Client: The target is an HDOD domain-containing protein: MSNSAAFAQGTAIDNLDDAINRIGFREVFKLVGVAAASDLFAVQNRAYQISGTRLWENALACGLAIDQLAGKLGYDEQDMYTLGLLRSIGKMAIDLCLSKKGNAPHYPLAEQLPILEWESRAIGTTNPKVASFLLASWNFSEATAQSIQHQYLDGDLDSCSVESQLLNLACFIVEKINKGLPGETGYWKPVAFYCESLRLQVNDLKHVLGSVRERLDEILQNIND

The starting design is a 93-residue minibinder: DDEKDLRVFGLGLASAFYEGKGKLITKNYDSEDSVEEKIARAYKKFEEMAEDESEETVEIQKEIVEIAIKEFDKIAKKFVRVVKKAAKKKAKQ

Predicted complex (target, then binder):
Amino acid sequence: MSNSAAFAQGTAIDNLDDAINRIGFREVFKLVGVAAASDLFAVQNRAYQISGTRLWENALACGLAIDQLAGKLGYDEQDMYTLGLLRSIGKMAIDLCLSKKGNAPHYPLAEQLPILEWESRAIGTTNPKVASFLLASWNFSEATAQSIQHQYLDGDLDSCSVESQLLNLACFIVEKINKGLPGETGYWKPVAFYCESLRLQVNDLKHVLGSVRERLDEILQNIND
Amino acid sequence: DDEKDLRVFGLGLASAFYEGKGKLITKNYDSEDSVEEKIARAYKKFEEMAEDESEETVEIQKEIVEIAIKEFDKIAKKFVRVVKKAAKKKAKQ
């Protein structure tokens, strides 16, 4: 883990974080846009009948929402944004596997089955379980993996983590701005649950909703330029 | 529209890297860990959970996760190369 002195002085780009800092956020967006015309990011979620745009918009919106919620609570955990971005990584993994085998079942949009029930029957596992294995493979902490694994709050509510509750609430907010994903609506909780459990006011939720909408629109506008 | 969709997806990943909120992600993408090491960590997790699931479920999960680890590793390496190349070009200007 060392650079030669000559290499380090003028062109030392040893890791991705340094590279991103050097070129800036807008330039990374432009480069990714060029690269997305290739197989580099050619992920299509055919089994779940989700466009790539919707999948990304949901992930980004959830990240923006959870980050702002954490800020309002004074919850100073790093990488809360990342929970939103990665929450559907298990769906992408499942779709990649099915696309390589060529025999993908398709989520039946007309029936609006709870997504975890459909996944169990049609695939034999669920996206949050797959996500937890992937995050473990990448050396994410158990806390991070469990937060995504339990994002649907489909187990014992008394034992759920603050992070999983925040991610669940972020998904509720994103649903309210019409950026939700198929089959998930039934996993979000009543507003009263979030306000009581996380000690939030309804106005806090309204503020985050408006802020996420504005920020998402701004980001999407910059992509089209 | 598929081209625009893929472009938008890639920009979501990139936004985490720039805003500093995804440092753990960038550390893992720069990791020298092999695909085999990543699969081994997933397998350790499978062994911890296998007691509660049928053998059929475990095999399905292994197949999905192994394929995904391999494919995501390819995608991540290509992304890293593209960004590092651009950063080096900008450093020369």

Where do they meet?

Consultant: Across a broad, mostly helical site. The binder's first helix lies against target Phe29 and Trp56, its second reaches Trp138, its third covers Phe133, and its fourth runs past Ala93 toward Leu16. All structures and outcomes here are computed, so every verdict on binding is a prediction rather than a measurement.

Client: With K23I+V80L, does the binder become less sticky toward the target?

Consultant: No, it is predicted to be about equally sticky. Binder Ile23 gives up lysine's contact with target Asp17, while Leu80 keeps target Leu16 and adds Asn15. The starting design remains the reference, the best so far, on which each trial builds.

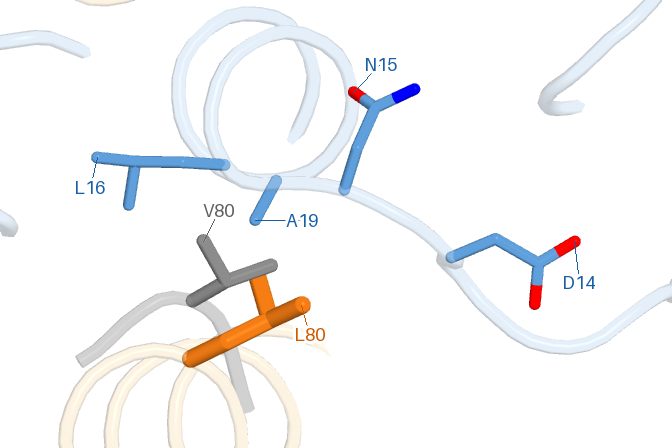
V80L is shown with the old side chain gray, the new one orange, and target residues including Asn15 and Leu16 blue. These views use one predicted model apiece and draw its polar contacts as dashes; only those that persist from model to model count as bonds in the text.

Client: Does G10V+L11Y hurt or help binding?

Consultant: Neither, in the prediction. In the first helix, Val10 rests against target Phe29 and Val32, while Tyr11 loses leucine's hold on those residues and Ile223. One position may compensate for the other.

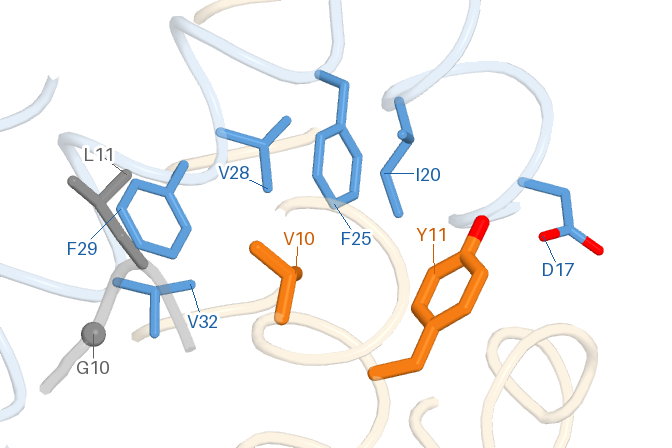
G10V+L11Y appears near target Phe29 and Val32, with the old binder overlaid on the new pose.

Client: Might R7G+F46I be expected to bind more poorly?

Consultant: No, better binding is predicted, and it becomes the reference. Binder loop residue Arg7 only grazes the target, and glycine makes no lasting contact. Ile46, in the third helix, meets target Phe133 as phenylalanine does. Elsewhere, binder Thr57 gains a hydrogen bond to the backbone of target Gly124. Neither mutation can be credited alone.

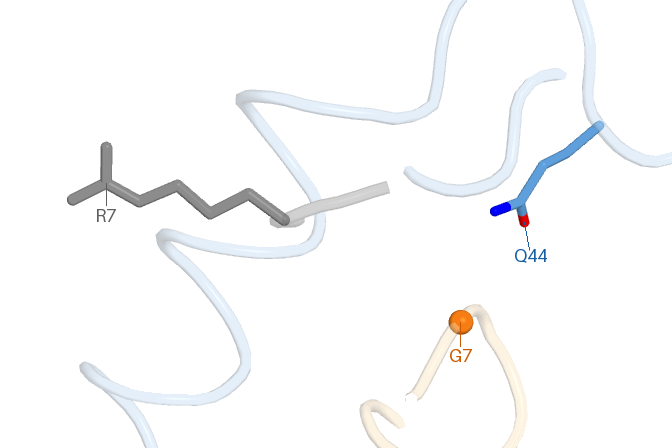
R7G appears with target Gln44, the old binder overlaid on the new pose.

Client: Which binds more tightly, M49I+K90Q or the reference?

Consultant: Neither; their predicted binding looks equivalent. Binder Ile49 keeps target Phe133 but loses Lys129, and Gln90 lies against target Ile23 just as lysine does.

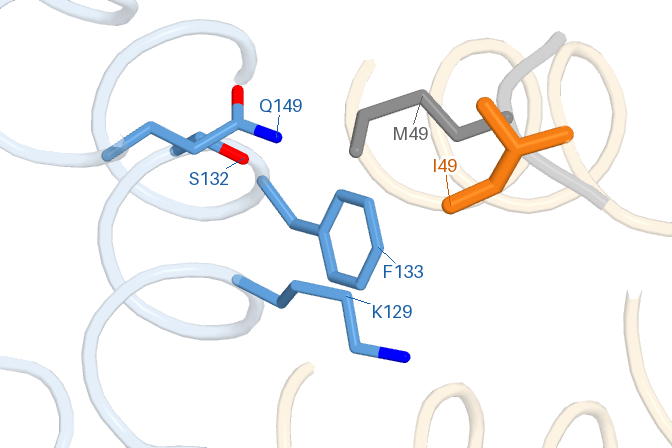
M49I is shown with target Lys129 and Phe133.

Client: Is Y29I bad news for binding?

Consultant: No, the prediction is good news, and Y29I joins the reference. In the second helix, Tyr29 touches and hydrogen-bonds to target Trp138, whereas Ile29 has no steady partner, so local contacts don't explain the gain. The binder may settle differently, since its Ser15 now reaches target Leu85 and its Tyr18 reaches target Leu64.

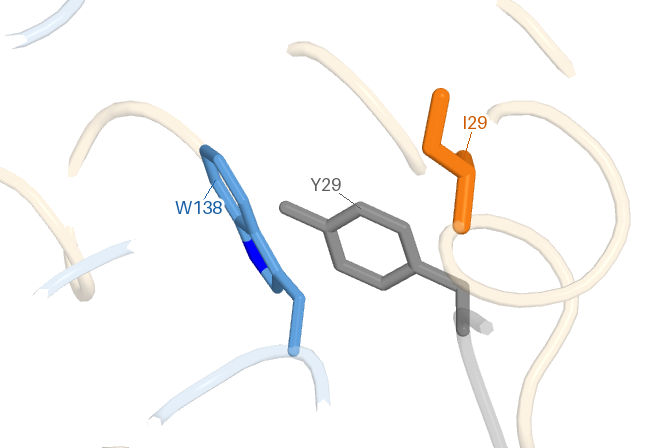
Y29I is shown beside target Trp138.

Client: Does G7T+E19S improve binding?

Consultant: No, it makes predicted binding worse. Both are loop positions. Thr7 finds no stable contact where glycine skims the target, and Ser19 loses glutamate's salt bridge to target Arg215. Binder Val8 and Phe9 also leave target Met92. Lost charge pairing or disturbed packing could be responsible, but the mutations aren't separated.

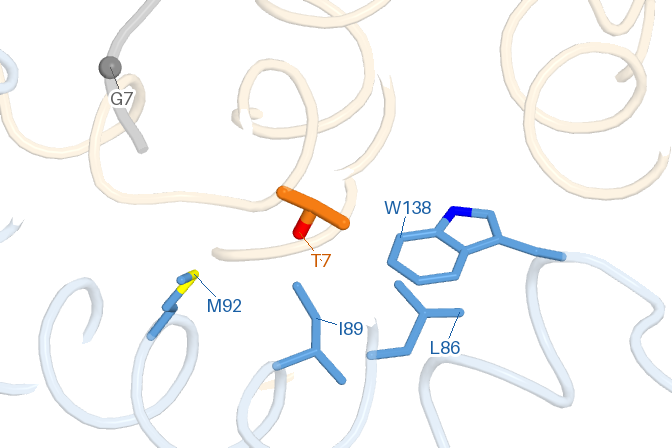
G7T appears with target Ile89, Met92 and Trp138, the old binder overlaid on the new pose.

Client: With V83E, does the binder become less sticky?

Consultant: Yes, it is predicted to be less sticky. Val83, in the fourth helix, nestles among target Leu16, Ala19 and Ile20. Glutamate keeps only Ile20, and the pose shifts. A charge is probably costly to bury in this nonpolar patch.

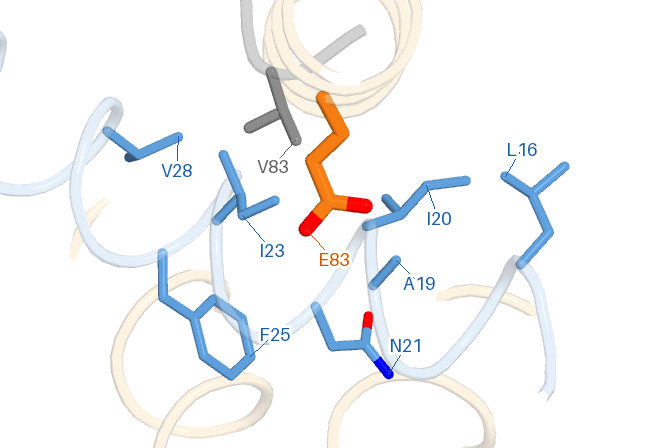
V83E is shown among target Leu16, Ala19 and Ile20.

Client: Say whether L24F hurts or helps.

Consultant: Neither, by the computed result. This second-helix position trades target Asp79 and Phe140 for Gln78, so the larger ring changes partners without evident benefit.

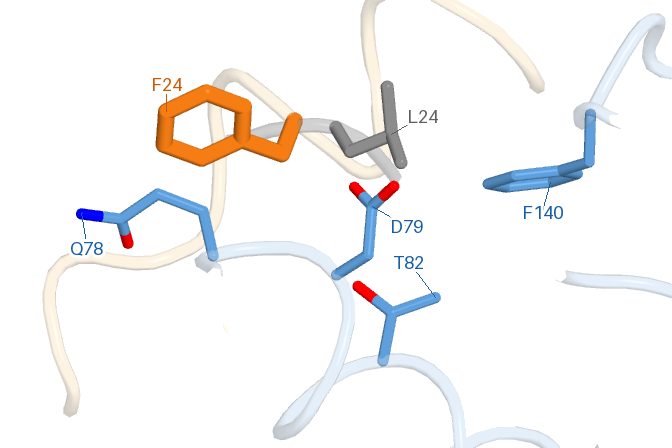
L24F is shown with target Gln78, Asp79 and Phe140.

Client: Might F79G bind more poorly?

Consultant: Yes, poorer binding is expected. Phe79, in the binder's fourth helix, spans target Leu16, Val28 and Val32, and glycine holds none of them. Removing the ring likely uncovers this hydrophobic surface, and glycine may also loosen the helix.

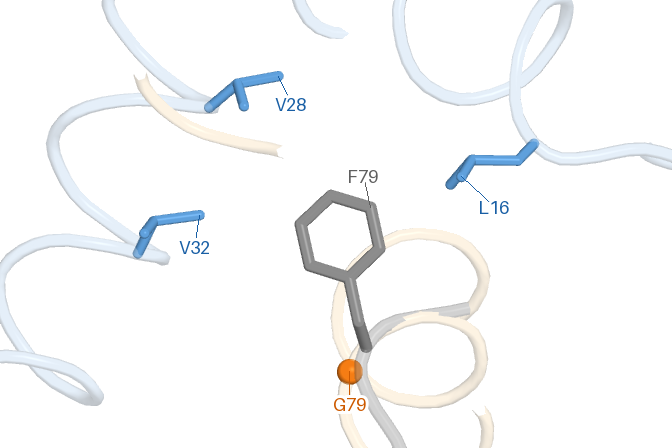
F79G is shown with target Leu16, Val28 and Val32.

Client: Compare E3I with the reference: which binds more tightly?

Consultant: Neither; they are modelled as equivalent. Binder Glu3, in a loop, only brushes target Ala35. Isoleucine settles against both Ala35 and Leu31, but the added contact brings no clear advantage.

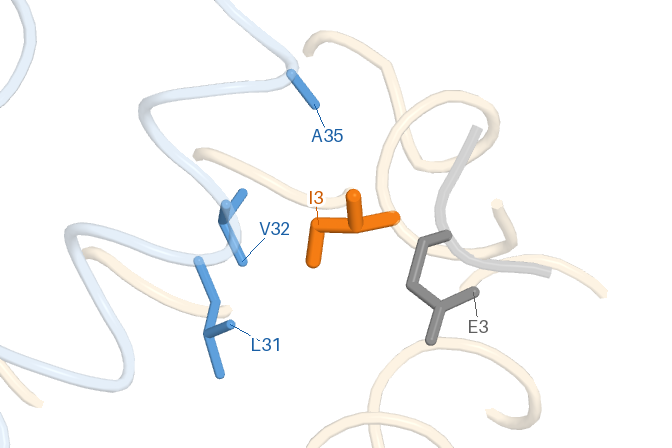
E3I is shown near target Leu31 and Ala35.

Client: Is G12I+D30L bad news for the binder?

Consultant: No, it's good news for predicted binding, and both mutations carry forward. In the first helix, Gly12 scarcely reaches target Trp56 and Leu85, whereas Ile12 presses against target Ala59 and Met92, plausibly filling a hydrophobic gap. Loop residue Leu30 only grazes target Leu16, where aspartate has no steady partner. Binder Ile29 also gains target Leu86 and Trp138. Each mutation's share remains unknown.

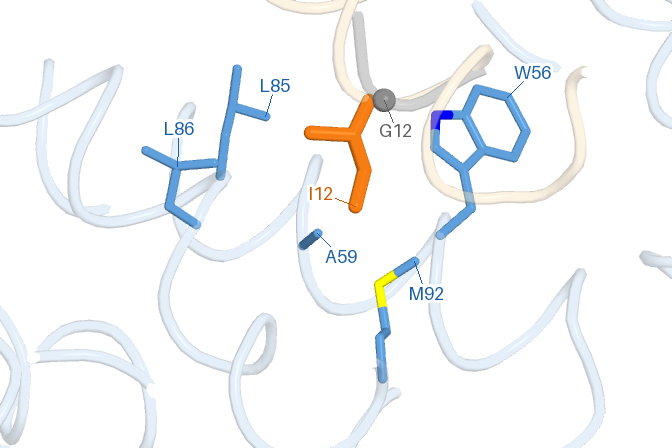
G12I is shown among target Trp56, Ala59, Leu85 and Met92.

Client: Does K4D+A14G improve binding?

Consultant: No, it's predicted to be roughly neutral. Binder position 4 skims target Ala35 with either charge. Gly14 gives up alanine's packing against target Phe29 and Val32, a loss this variant seems to tolerate.

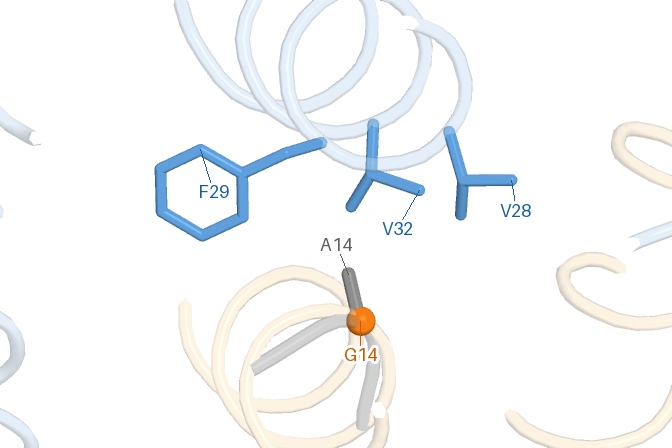
A14G is shown with target Val28, Phe29 and Val32.

Client: Does R41L make the binder less sticky?

Consultant: No, about equally sticky in the prediction. In the third helix, Leu41 still touches target Ser137 but loses arginine's hydrogen bond to that backbone and its contact with target Asn139. Those interactions may be dispensable, or offset by a new hydrogen bond from binder Tyr18 to target Arg215.

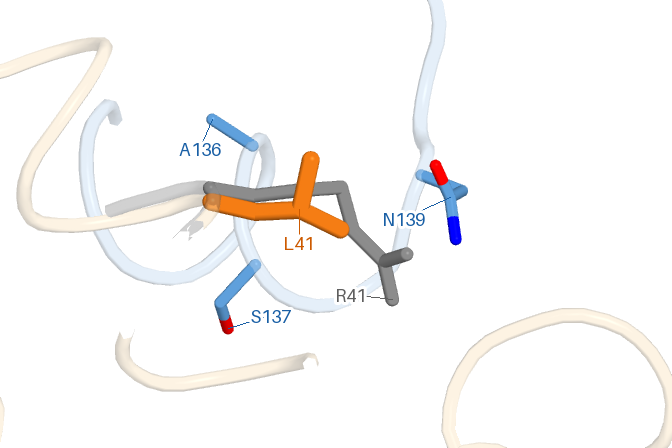
R41L is shown beside target Ser137 and Asn139.

Client: Does F17Y+E19N hurt or help?

Consultant: Neither, as modelled. Binder Tyr17 preserves the ring's contacts with target Leu16 and Ile20. In this reference Glu19 is only in glancing contact with target Arg215, as is asparagine, so there is no steady salt bridge to lose.

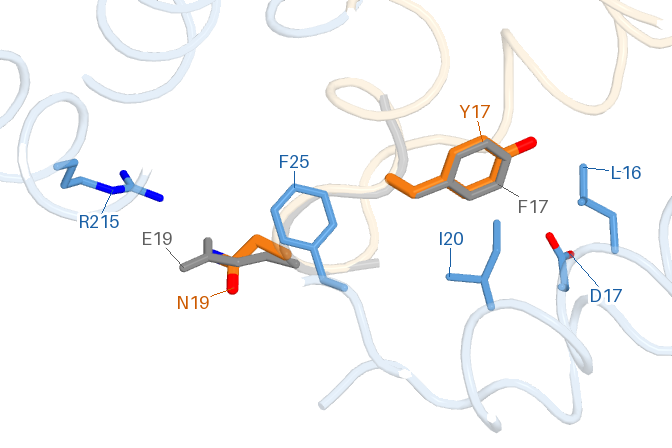
F17Y+E19N is shown with target Leu16, Ile20 and Arg215.

Client: Would you expect Y18F+V83I to bind more poorly?

Consultant: No, similar binding is expected. Binder Phe18 keeps target Phe25 and Ile219, exchanging Leu64 for Phe29 and Leu60. Binder Ile83 keeps target Leu16 and Ala19 and adds Val28. Unlike glutamate, it preserves the nonpolar character this patch appears to prefer.

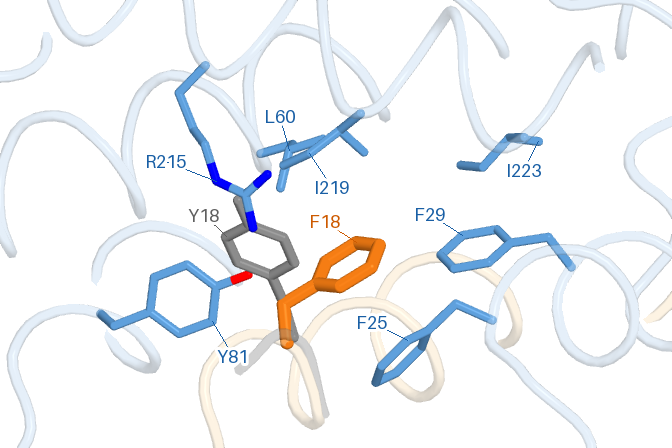
Y18F is shown among target Phe25, Phe29, Leu60 and Ile219.

Client: Between G7T+F72Y and the reference, which binds more tightly?

Consultant: Neither; the predictions look equivalent. Binder Thr7 rests on target Asp39, which glycine only brushes, so threonine here isn't always a liability. In the fourth helix, Tyr72 keeps target Ile89 and Trp138 and trades packing against Met92, Ala93 and Leu96 for a hydrogen bond to Ala93's backbone.

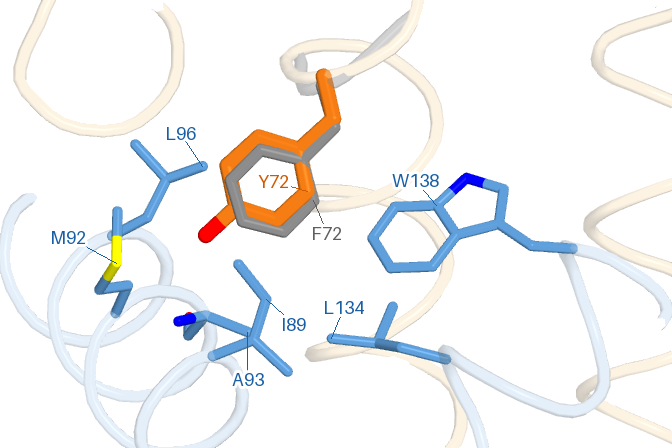
F72Y is shown with target Ile89, Ala93 and Trp138.

Client: Is K84G bad news for binding?

Consultant: No, the prediction is neither good nor bad. Binder Lys84, in the fourth helix, hardly reaches target Leu16 and Ala19, and glycine has no stable contact. There is probably little to lose, in contrast with F79G.

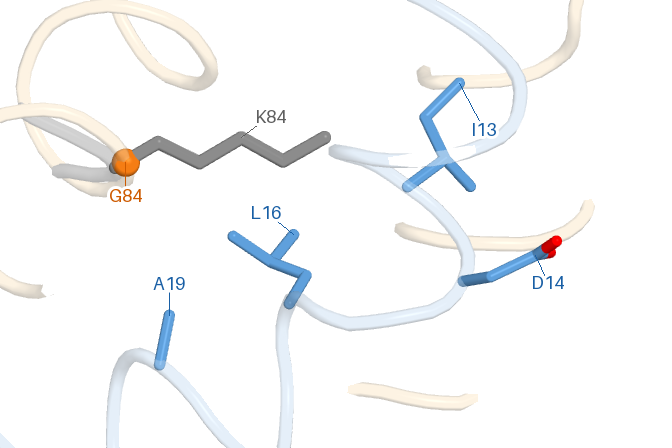
K84G is shown near target Leu16 and Ala19.

Client: Does L11W+M49Y improve binding?

Consultant: No, its computed effect is roughly neutral. Binder Trp11 retains most of leucine's partners, swaps target Leu40 for Gly33, and hydrogen-bonds to the backbone of target Val32. Binder Tyr49 exchanges packing against target Phe133 for hydrogen bonds to Glu142 and Gln146. Gains and losses may cancel.

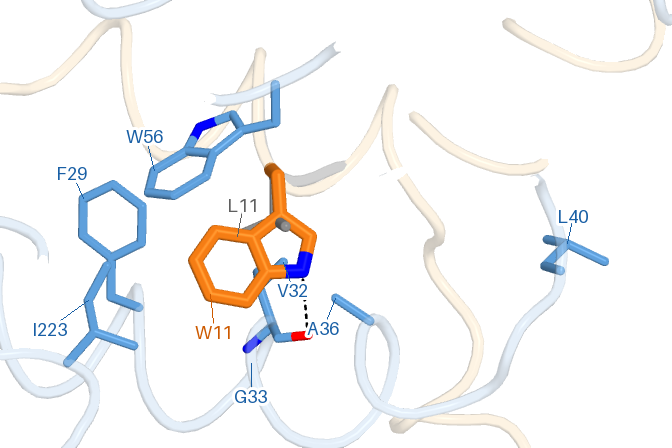
L11W is shown among target Phe29, Val32, Gly33 and Trp56.

Client: Which design ranks best overall?

Consultant: The one carrying R7G+G12I+Y29I+D30L+F46I. Its predicted binding is far better than the starting design's, and its interface is modelled with confidence. Its sequence is: DDEKDLGVFGLILASAFYEGKGKLITKNILSEDSVEEKIARAYKKIEEMAEDESEETVEIQKEIVEIAIKEFDKIAKKFVRVVKKAAKKKAKQ

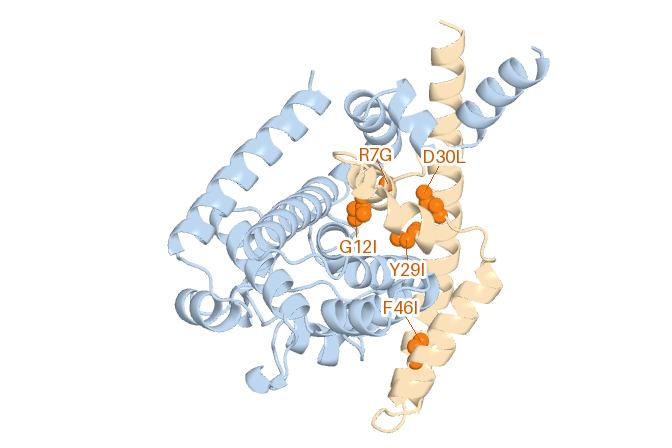
The whole complex is shown with the target pale blue, the binder pale orange, and side chains that differ from the start as orange spheres.

Client: What does this target want from a binder?

Consultant: The predictions favor broad hydrophobic coverage. On the binder's first helix, that means a sizeable nonpolar residue at 11 against target Phe29 and Trp56, and isoleucine at 12 against target Ala59 and Met92. They prefer isoleucine to tyrosine at binder position 29, near target Trp138, and the best design covers target Phe133 with Ile46 and Met49. On the fourth helix, they favor an aromatic ring at 72 by target Ile89 and Trp138, nonpolar bulk at 79 by target Val32, and valine or isoleucine at 83 by target Leu16 and Ala19.

Salt bridges accompany this packing, including binder Lys21 to target Asp67 and binder Lys45 to target Glu142, though no trial tests those pairs. Binder positions 3, 24, 41 and 84 accept the changes tried.

The predictions argue against a negative charge at 83, stripping the side chain from 79, and combining G7T with E19S. Extra bulk or hydrogen bonds do not reliably improve predicted binding where the surface is already covered.